# Designing a minibinder for a tRNA-intron lyase

The target is tRNA-intron lyase from Ignisphaera aggregans.

Target sequence: MAVYDKNYIAKIDVVGRKSLVLDKIQSDVLFKRFYGKPLSISKPKIDQSYQEPLVLSMYETLYMCRKGLAEVSINGESIDCDKLWSFCRDVSHDFDIKYHVYEYLRDRNYIIRGGTKYGADFTVYTVGPGYEHAPYVVTVVSKEHKIKPTDIVALGRVSHSVRKHSVLAIVDRDDNNIRYIVFKWIKL

Starting binder: MRKLKLIFITGDDIIIAEILDLDKDSLDDPDFDKDLSDDEDIVIFRFDDEDSEINASDIEEQIELPLN

Modelled complex:
Amino acid sequence: MAVYDKNYIAKIDVVGRKSLVLDKIQSDVLFKRFYGKPLSISKPKIDQSYQEPLVLSMYETLYMCRKGLAEVSINGESIDCDKLWSFCRDVSHDFDIKYHVYEYLRDRNYIIRGGTKYGADFTVYTVGPGYEHAPYVVTVVSKEHKIKPTDIVALGRVSHSVRKHSVLAIVDRDDNNIRYIVFKWIKL
Amino acid sequence: MRKLKLIFITGDDIIIAEILDLDKDSLDDPDFDKDLSDDEDIVIFRFDDEDSEINASDIEEQIELPLN
Repeated sequence: MAVYDKNYIAKIDVVGRKSLVLDKIQSDVLFKRFYGKPLSISKPKIDQSYQEPLVLSMYETLYMCRKGLAEVSINGESIDCDKLWSFCRDVSHDFDIKYHVYEYLRDRNYIIRGGTKYGADFTVYTVGPGYEHAPYVVTVVSKEHKIKPTDIVALGRVSHSVRKHSVLAIVDRDDNNIRYIVFKWIKL
Repeated sequence: MRKLKLIFITGDDIIIAEILDLDKDSLDDPDFDKDLSDDEDIVIFRFDDEDSEINASDIEEQIELPLN
């Protein structure tokens, strides 16, 4: 049985480089499924209901669109998922490879948050925020990306300093293949 | 999938990494974090100085070399 019922369509409004779910019931349902966060709450708790809009990333927005779980609008005009894709690529560098990794991990039932705090693209949970600290951070690069010694040291340091596993995801744009490299340990 | 340990050497720093296959492995697998319990082939990437660089594809190229 699919987790998502086709008859329950979220209404999402794009605002700048973020999205909003304005309906309070839809916002609470999505938040409880580890999508987004309430608009004005800096450290929301998963077991509480908030009476306010939900903020979604463009990754969350496009993912829900392509899974048939959302109708997306810009300036009051409904747009299809292909147009949403084009919009996201226009406003975000390397959105194509980063979304490809996002979708791959979400499809495997991992829960994903932003990773900017760790200099990464994503933080990845197996159970969810509020129940575990994120055990993994993911940085996405293309196969043409230039890697310097300081980049490798930085990737390894996440495991040492914050006790998380740092993952480098290398995407080949020609065939969409993803190679994952996990940094286990560092000796300084 | 072959079991490869990647070792990056940058001056005095040593960083150990492994190939992860998410089609066959899971991040929540207890054995995912197991230390050196298996025989593994080793690939070494040595940076001679702080200005050295490699492409991400260079890592993949070394991994894809045949094991005979």

All structures and effects described here come from computer predictions, and none has been measured.

## Mutant 1

The binder's Ile16 pairs with the target strand at Lys184 and Trp185, while its helix residues Glu60 and Glu64 meet target Arg179. What follows from changing isoleucine 16 to leucine, glutamate 60 to leucine and glutamate 64 to aspartate?

Result: Predicted binding improves, making this the best design so far. Leu16 adds packing against target Lys184, Leu60 reaches target Ile170, and Asp64 keeps the salt bridge to Arg179. Extra nonpolar contact may help, but no single mutation can be credited.

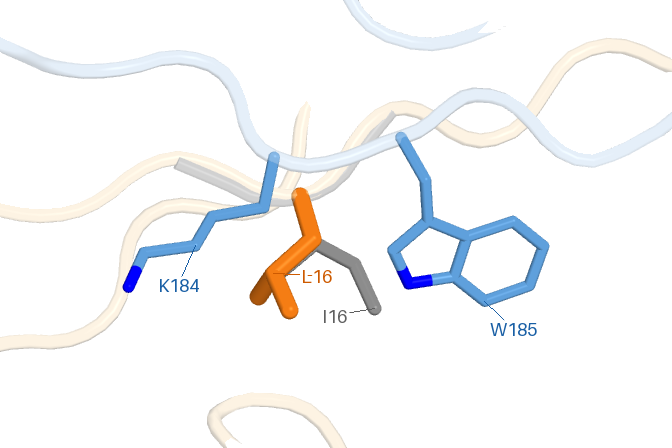
Isoleucine 16 to leucine, with the old side chain gray, the new one orange, and target Lys184 and Trp185 blue. The close-ups each come from a single predicted structure, whose polar contacts are dashed; the text counts only contacts that most of the models share.

## Mutant 2

In a binder loop, Leu22 rests against target Tyr104 and Tyr180. How does leucine 22 to glutamine fare?

Result: The mutant is predicted to bind worse and is dropped. Gln22 leaves both rings and hydrogen-bonds to target Arg179, which probably cannot repay the lost hydrophobic packing.

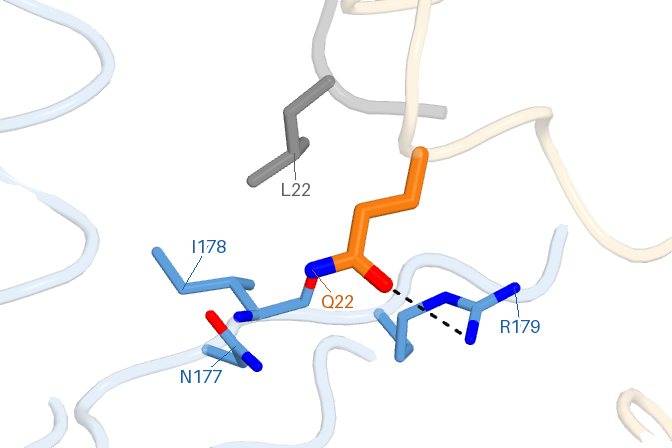
Leucine 22 to glutamine near target Ile178 and Arg179, with the old binder laid onto the new pose.

## Mutant 3

The binder's Glu50 grazes target Pro149, and its Asn55 hydrogen-bonds to target Lys146. What do glutamate 50 to isoleucine and asparagine 55 to glutamine do?

Result: Predicted binding hardly moves, so neither is kept. Ile50 remains peripheral, and Gln55 trades the hydrogen bond for contact with target Glu144.

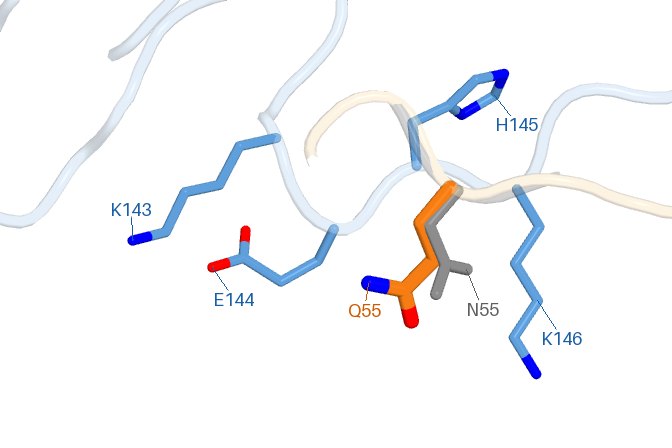
Asparagine 55 to glutamine beside target Glu144 and Lys146.

## Mutant 4

The binder's loop residue Leu27 lies against target Tyr110 and Tyr136. What is the effect of leucine 27 to phenylalanine?

Result: The mutant is predicted to bind about equally well, and leucine stays. The ring also reaches target Val124 and Val167, so there appears to be room here, though filling it brings no clear gain.

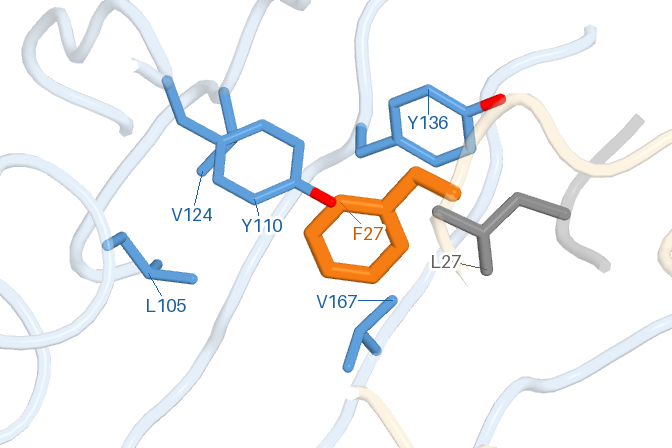
Leucine 27 to phenylalanine among target Tyr110, Val124, Tyr136 and Val167.

## Mutant 5

Ala56, in the binder's helix, nestles against target Lys143 and Ile170 and makes a backbone hydrogen bond with His145. What happens with alanine 56 to glutamate?

Result: This mutant is predicted to bind far worse and is discarded. No reliable complex emerges, so its contacts are unknown. A long, charged side chain probably cannot fit this snug, partly hydrophobic site.

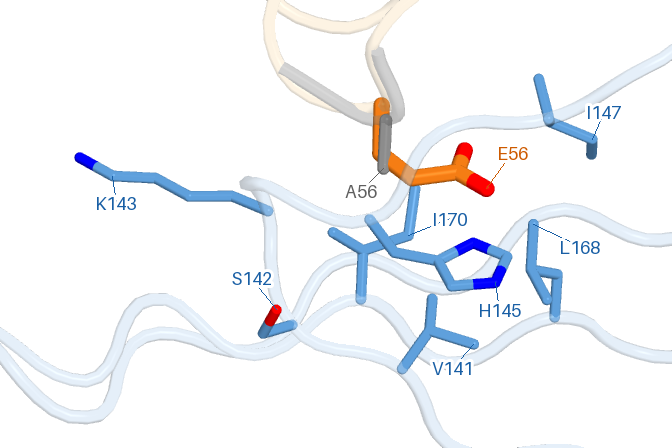
Alanine 56 to glutamate, with target Lys143, His145 and Ile170.

## Mutant 6

The binder's Asp29 has no lasting target contact, while its Ile54 meets target Ile147 through both backbone and side chain. How do aspartate 29 to asparagine and isoleucine 54 to methionine perform?

Result: Predicted binding is similar, and both are set aside. Asn29 only brushes target Tyr136. Met54 loses the packing but retains the backbone bond, which may matter more.

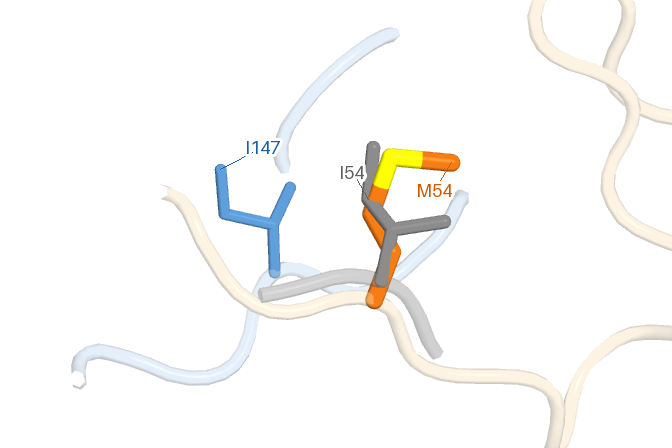
Isoleucine 54 to methionine beside target Ile147.

## Mutant 7

The binder's Asn55 still hydrogen-bonds to target Lys146. What does asparagine 55 to glutamine do alone?

Result: The binding prediction is essentially unchanged, and asparagine stays. Gln55 again shifts to target Glu144, suggesting that the original hydrogen bond is dispensable.

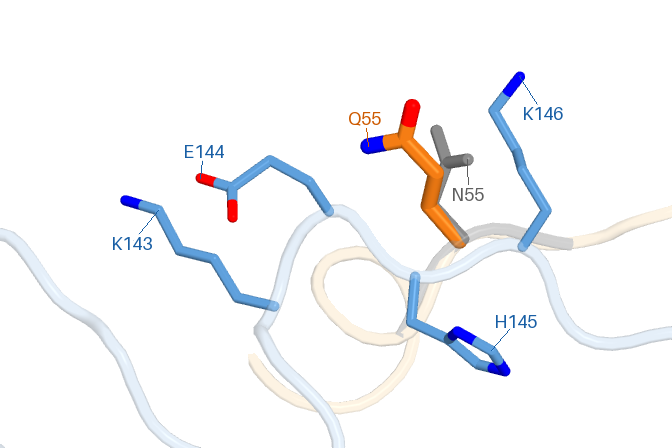
Asparagine 55 to glutamine, with target residues Lys143 through Lys146.

## Mutant 8

The binder's Leu22 and Leu27 cover target tyrosines, and its Ala56 sits against target Lys143 and Ile170. What comes of combining leucine 22 to glutamine, leucine 27 to phenylalanine and alanine 56 to glutamate?

Result: The combination is predicted to bind far worse and is dropped. Its placement on the target is uncertain. Glu56 is the likeliest cause, having had that effect alone, though Gln22 may contribute.

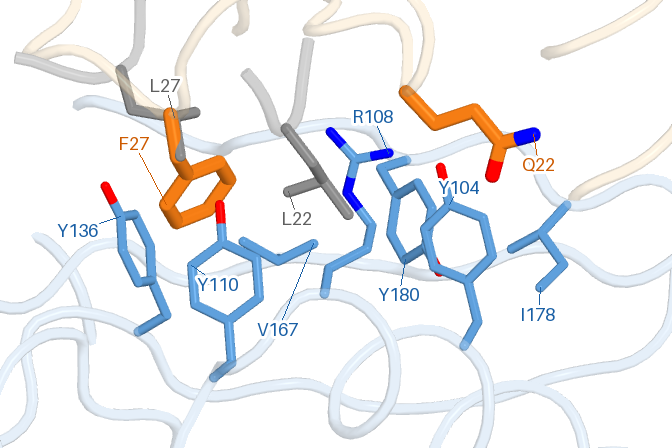
Leucine 22 to glutamine and leucine 27 to phenylalanine, laid onto the earlier design's pose near target Tyr104, Tyr110, Tyr136 and Tyr180.

## Mutant 9

The binder's strand residue Ala17 contacts target Phe183, and its Ser52 skims the target from Ile147 to Pro149. What about alanine 17 to serine with serine 52 to aspartate?

Result: Weaker binding is predicted, so neither carries forward. Both residues keep their neighbors, but binder Phe47 loses contact with target Lys148. A polar hydroxyl may suit Phe183 poorly, although the mutations are not tested separately.

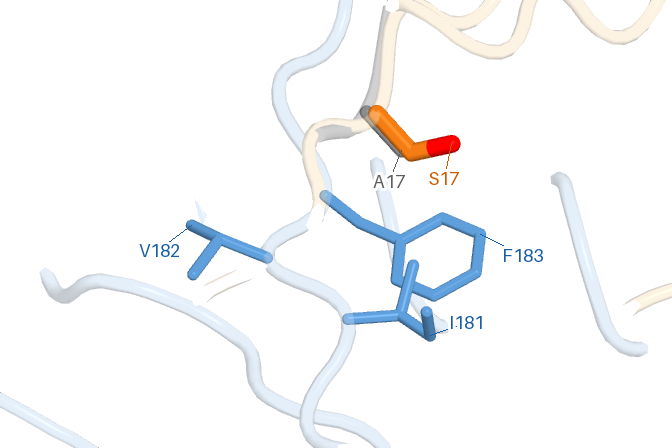
Alanine 17 to serine beside target Ile181, Val182 and Phe183.

## Mutant 10

In the best design so far, binder Phe32 only just reaches target Lys184. How does phenylalanine 32 to leucine compare?

Result: Predicted binding stays level, and the mutation is not adopted. Leu32 makes no consistent target contact, so the ring probably contributes little.

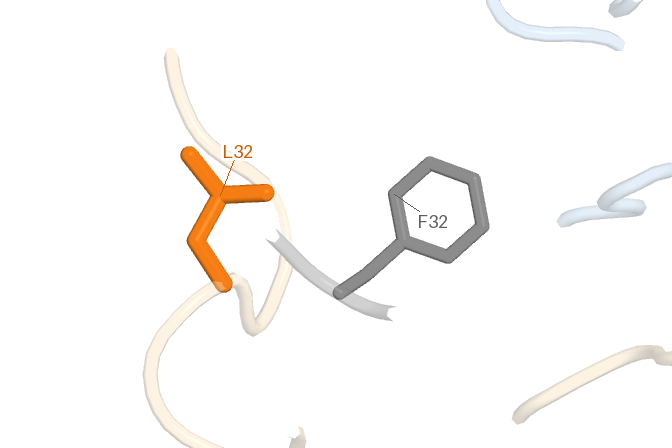
Phenylalanine 32 to leucine, with the old binder laid onto the new pose and no target residue close enough to draw.

## Mutant 11

The binder's Glu18 pairs with the backbone of target Val182 and forms a salt bridge with Lys184. What does glutamate 18 to tyrosine change?

Result: The mutant is predicted to bind much as before, so glutamate remains. Tyr18 preserves the backbone bond and the packing on Lys184, suggesting the charge is not essential.

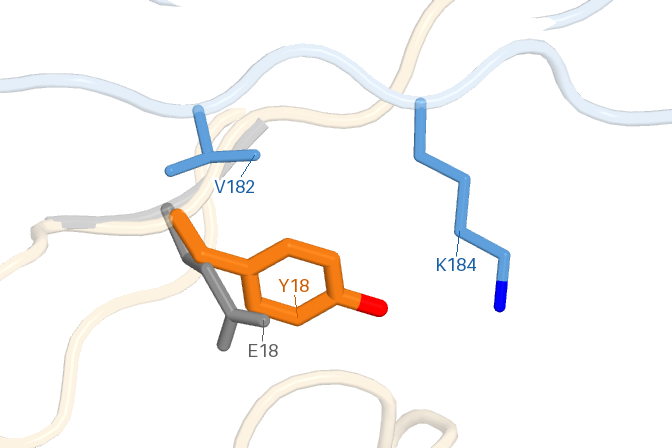
Glutamate 18 to tyrosine beside target Val182 and Lys184.

## Mutant 12

The binder's Asp25 has no regular partner on the target, and its Phe32 grazes target Lys184. How do aspartate 25 to valine and phenylalanine 32 to leucine fare together?

Result: The pair is predicted to bind better and becomes the best design so far. Val25 lightly touches target Tyr110, and a backbone hydrogen bond links Leu32 to Lys184. Binder Ser26 and Asp33 gain hydrogen bonds to target Tyr110 and His165, respectively, so the loop may be settling differently. Leu32 alone changed little, which points to Val25 or the combination.

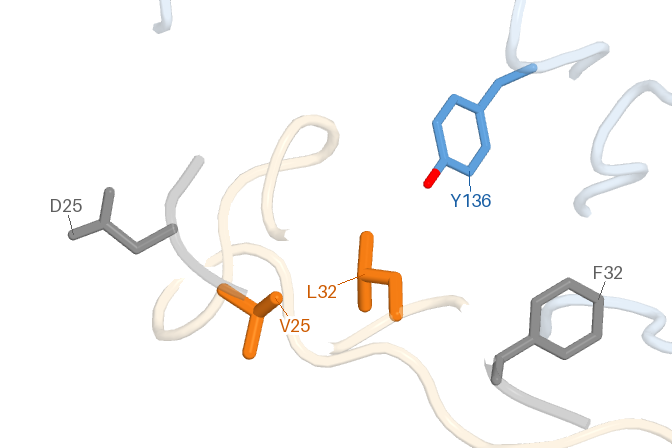
Aspartate 25 to valine and phenylalanine 32 to leucine, with target Tyr136 and the old binder laid onto the new pose.

## Mutant 13

The binder's Thr10 touches target Pro149, its Ile15 contacts target Ile152, Phe183 and Ile186, and its Glu40 has no stable partner there. What follows from threonine 10 to valine, isoleucine 15 to valine and glutamate 40 to aspartate?

Result: No clear difference in binding is predicted, and none is kept. Val10 adds target Ile152 and Val153, Val15 holds the same partners, and Asp40 stays clear. Gains and losses elsewhere may cancel.

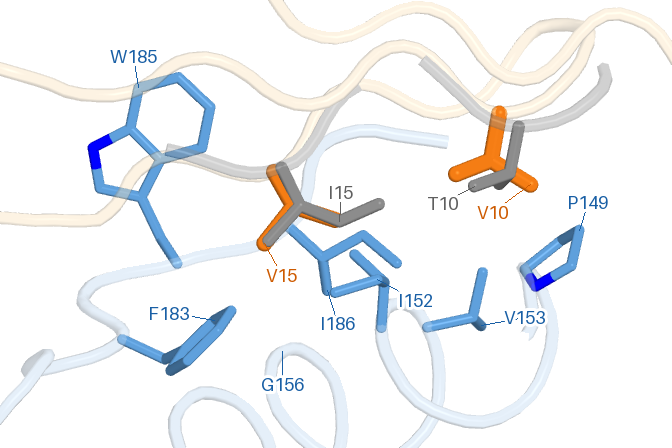
Threonine 10 to valine and isoleucine 15 to valine near target Pro149, Ile152, Val153, Phe183 and Ile186.

## Mutant 14

The binder's loop residue Glu53 lies against target Lys146 and Lys148. What happens with glutamate 53 to tyrosine?

Result: Stronger binding is predicted, giving a new best design so far. Tyr53 contacts only Lys146. An aromatic ring can lie along a lysine's hydrocarbon stem, but the contacts alone do not explain the gain.

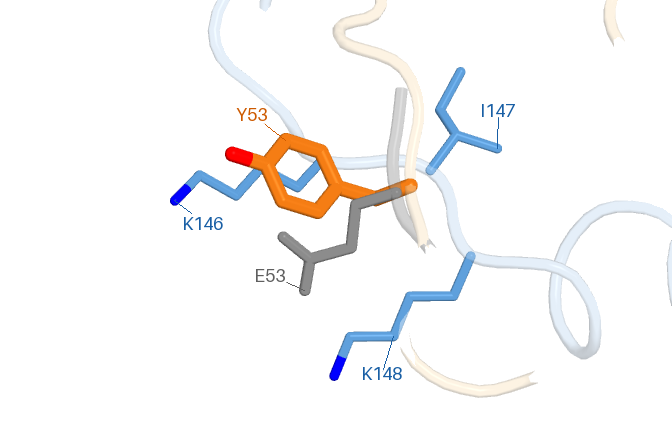
Glutamate 53 to tyrosine beside target Lys146, Ile147 and Lys148.

## Mutant 15

In a binder loop, Asp35 makes glancing contact with target Lys184. How does aspartate 35 to glutamate perform?

Result: This mutant is predicted to bind better and takes over as the best design so far. Glu35 hydrogen-bonds to target Trp185, probably thanks to its longer reach. Binder Phe8 also gains contact with target Ile181.

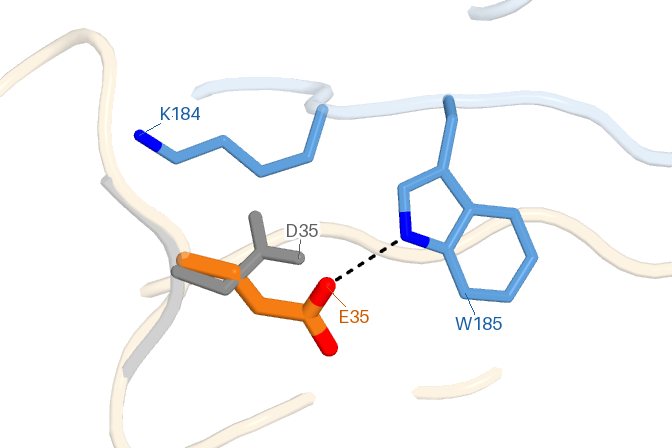
Aspartate 35 to glutamate near target Lys184 and Trp185.

## Mutant 16

The binder's Asp12 sits in a loop, brushing target Lys187 and Leu188. What does aspartate 12 to arginine do?

Result: Predicted binding holds steady, and aspartate stays. Arg12 is just as peripheral, which may be why reversing the charge matters little.

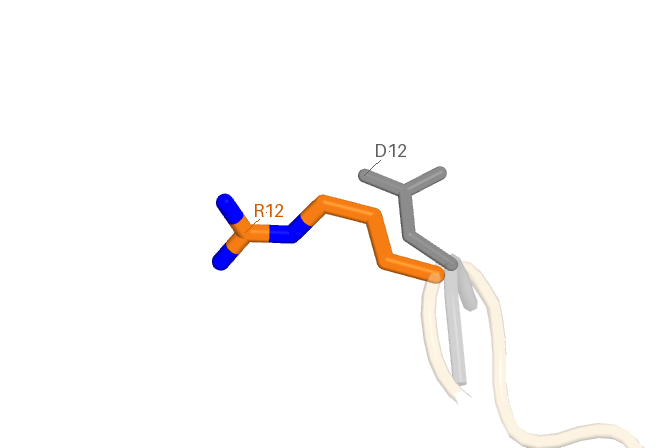
Aspartate 12 to arginine, with no target residue close enough to draw.

## Mutant 17

The binder's strand residue Phe47 presses against target Lys148, Pro149 and Ile152. What is the effect of phenylalanine 47 to glutamine?

Result: The mutant is predicted to bind far worse and is discarded. Gln47 retains Pro149 and hydrogen-bonds to the backbone of target Ile147, but loses Lys148 and Ile152. Binder Phe8 and Ile14 also lose some packing, suggesting that the ring anchors a wider hydrophobic cluster.

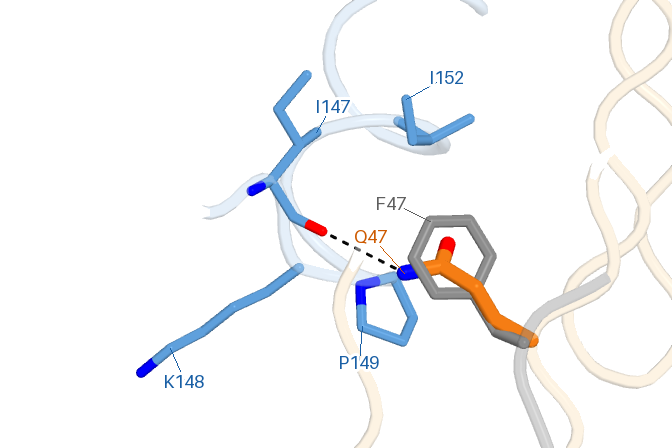
Phenylalanine 47 to glutamine among target Ile147, Lys148, Pro149 and Ile152.

## What the predictions favor

The best design overall is mutant 15, which carries forward the mutations of mutants 1, 12 and 14. It is predicted to bind far better than the starting binder, with a confidently modelled interface.

Final binder: MRKLKLIFITGDDIILAEILDLDKVSLDDPDLDKELSDDEDIVIFRFDDEDSYINASDILEQIDLPLN

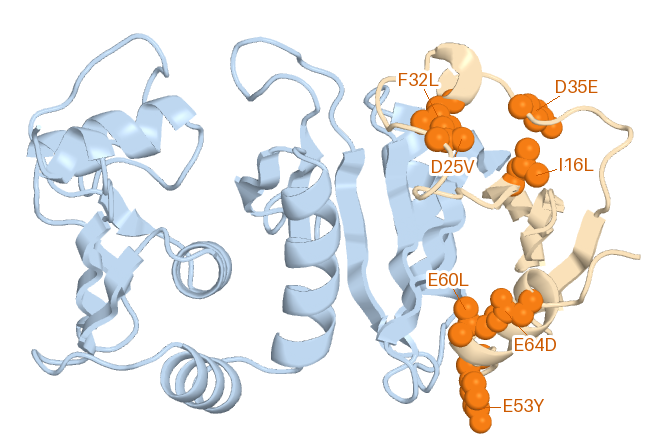
The final complex, with the target pale blue, the binder pale orange and side chains that differ from the start as orange spheres.

The modelled interface rests on backbone pairing between binder residues 14 to 20 and the target from Tyr180 to Lys187. Alongside it, binder Phe8, Ile15, Ala17 and Phe47 cover the hydrophobic surface around target Pro149, Ile152 and Phe183. The predictions favor an aromatic ring at binder position 47, leucine at 22 against target Tyr104 and Tyr180, and a small residue at 56 beside target Ile170. Leucine or phenylalanine suits position 27.

Toward the edges, they favor binder Tyr53 against target Lys146 and Glu35 reaching target Trp185. The binder's Leu16, Leu60 and Asp64 are supported only as a group, as are its Val25 and Leu32. Binder positions 12, 18 and 55 tolerate the replacements tried.

Avoid crowding binder position 56 with a long, charged side chain, and avoid exchanging hydrophobic packing at 22 or 47 for a polar group: in these predictions, a new hydrogen bond does not make up the loss.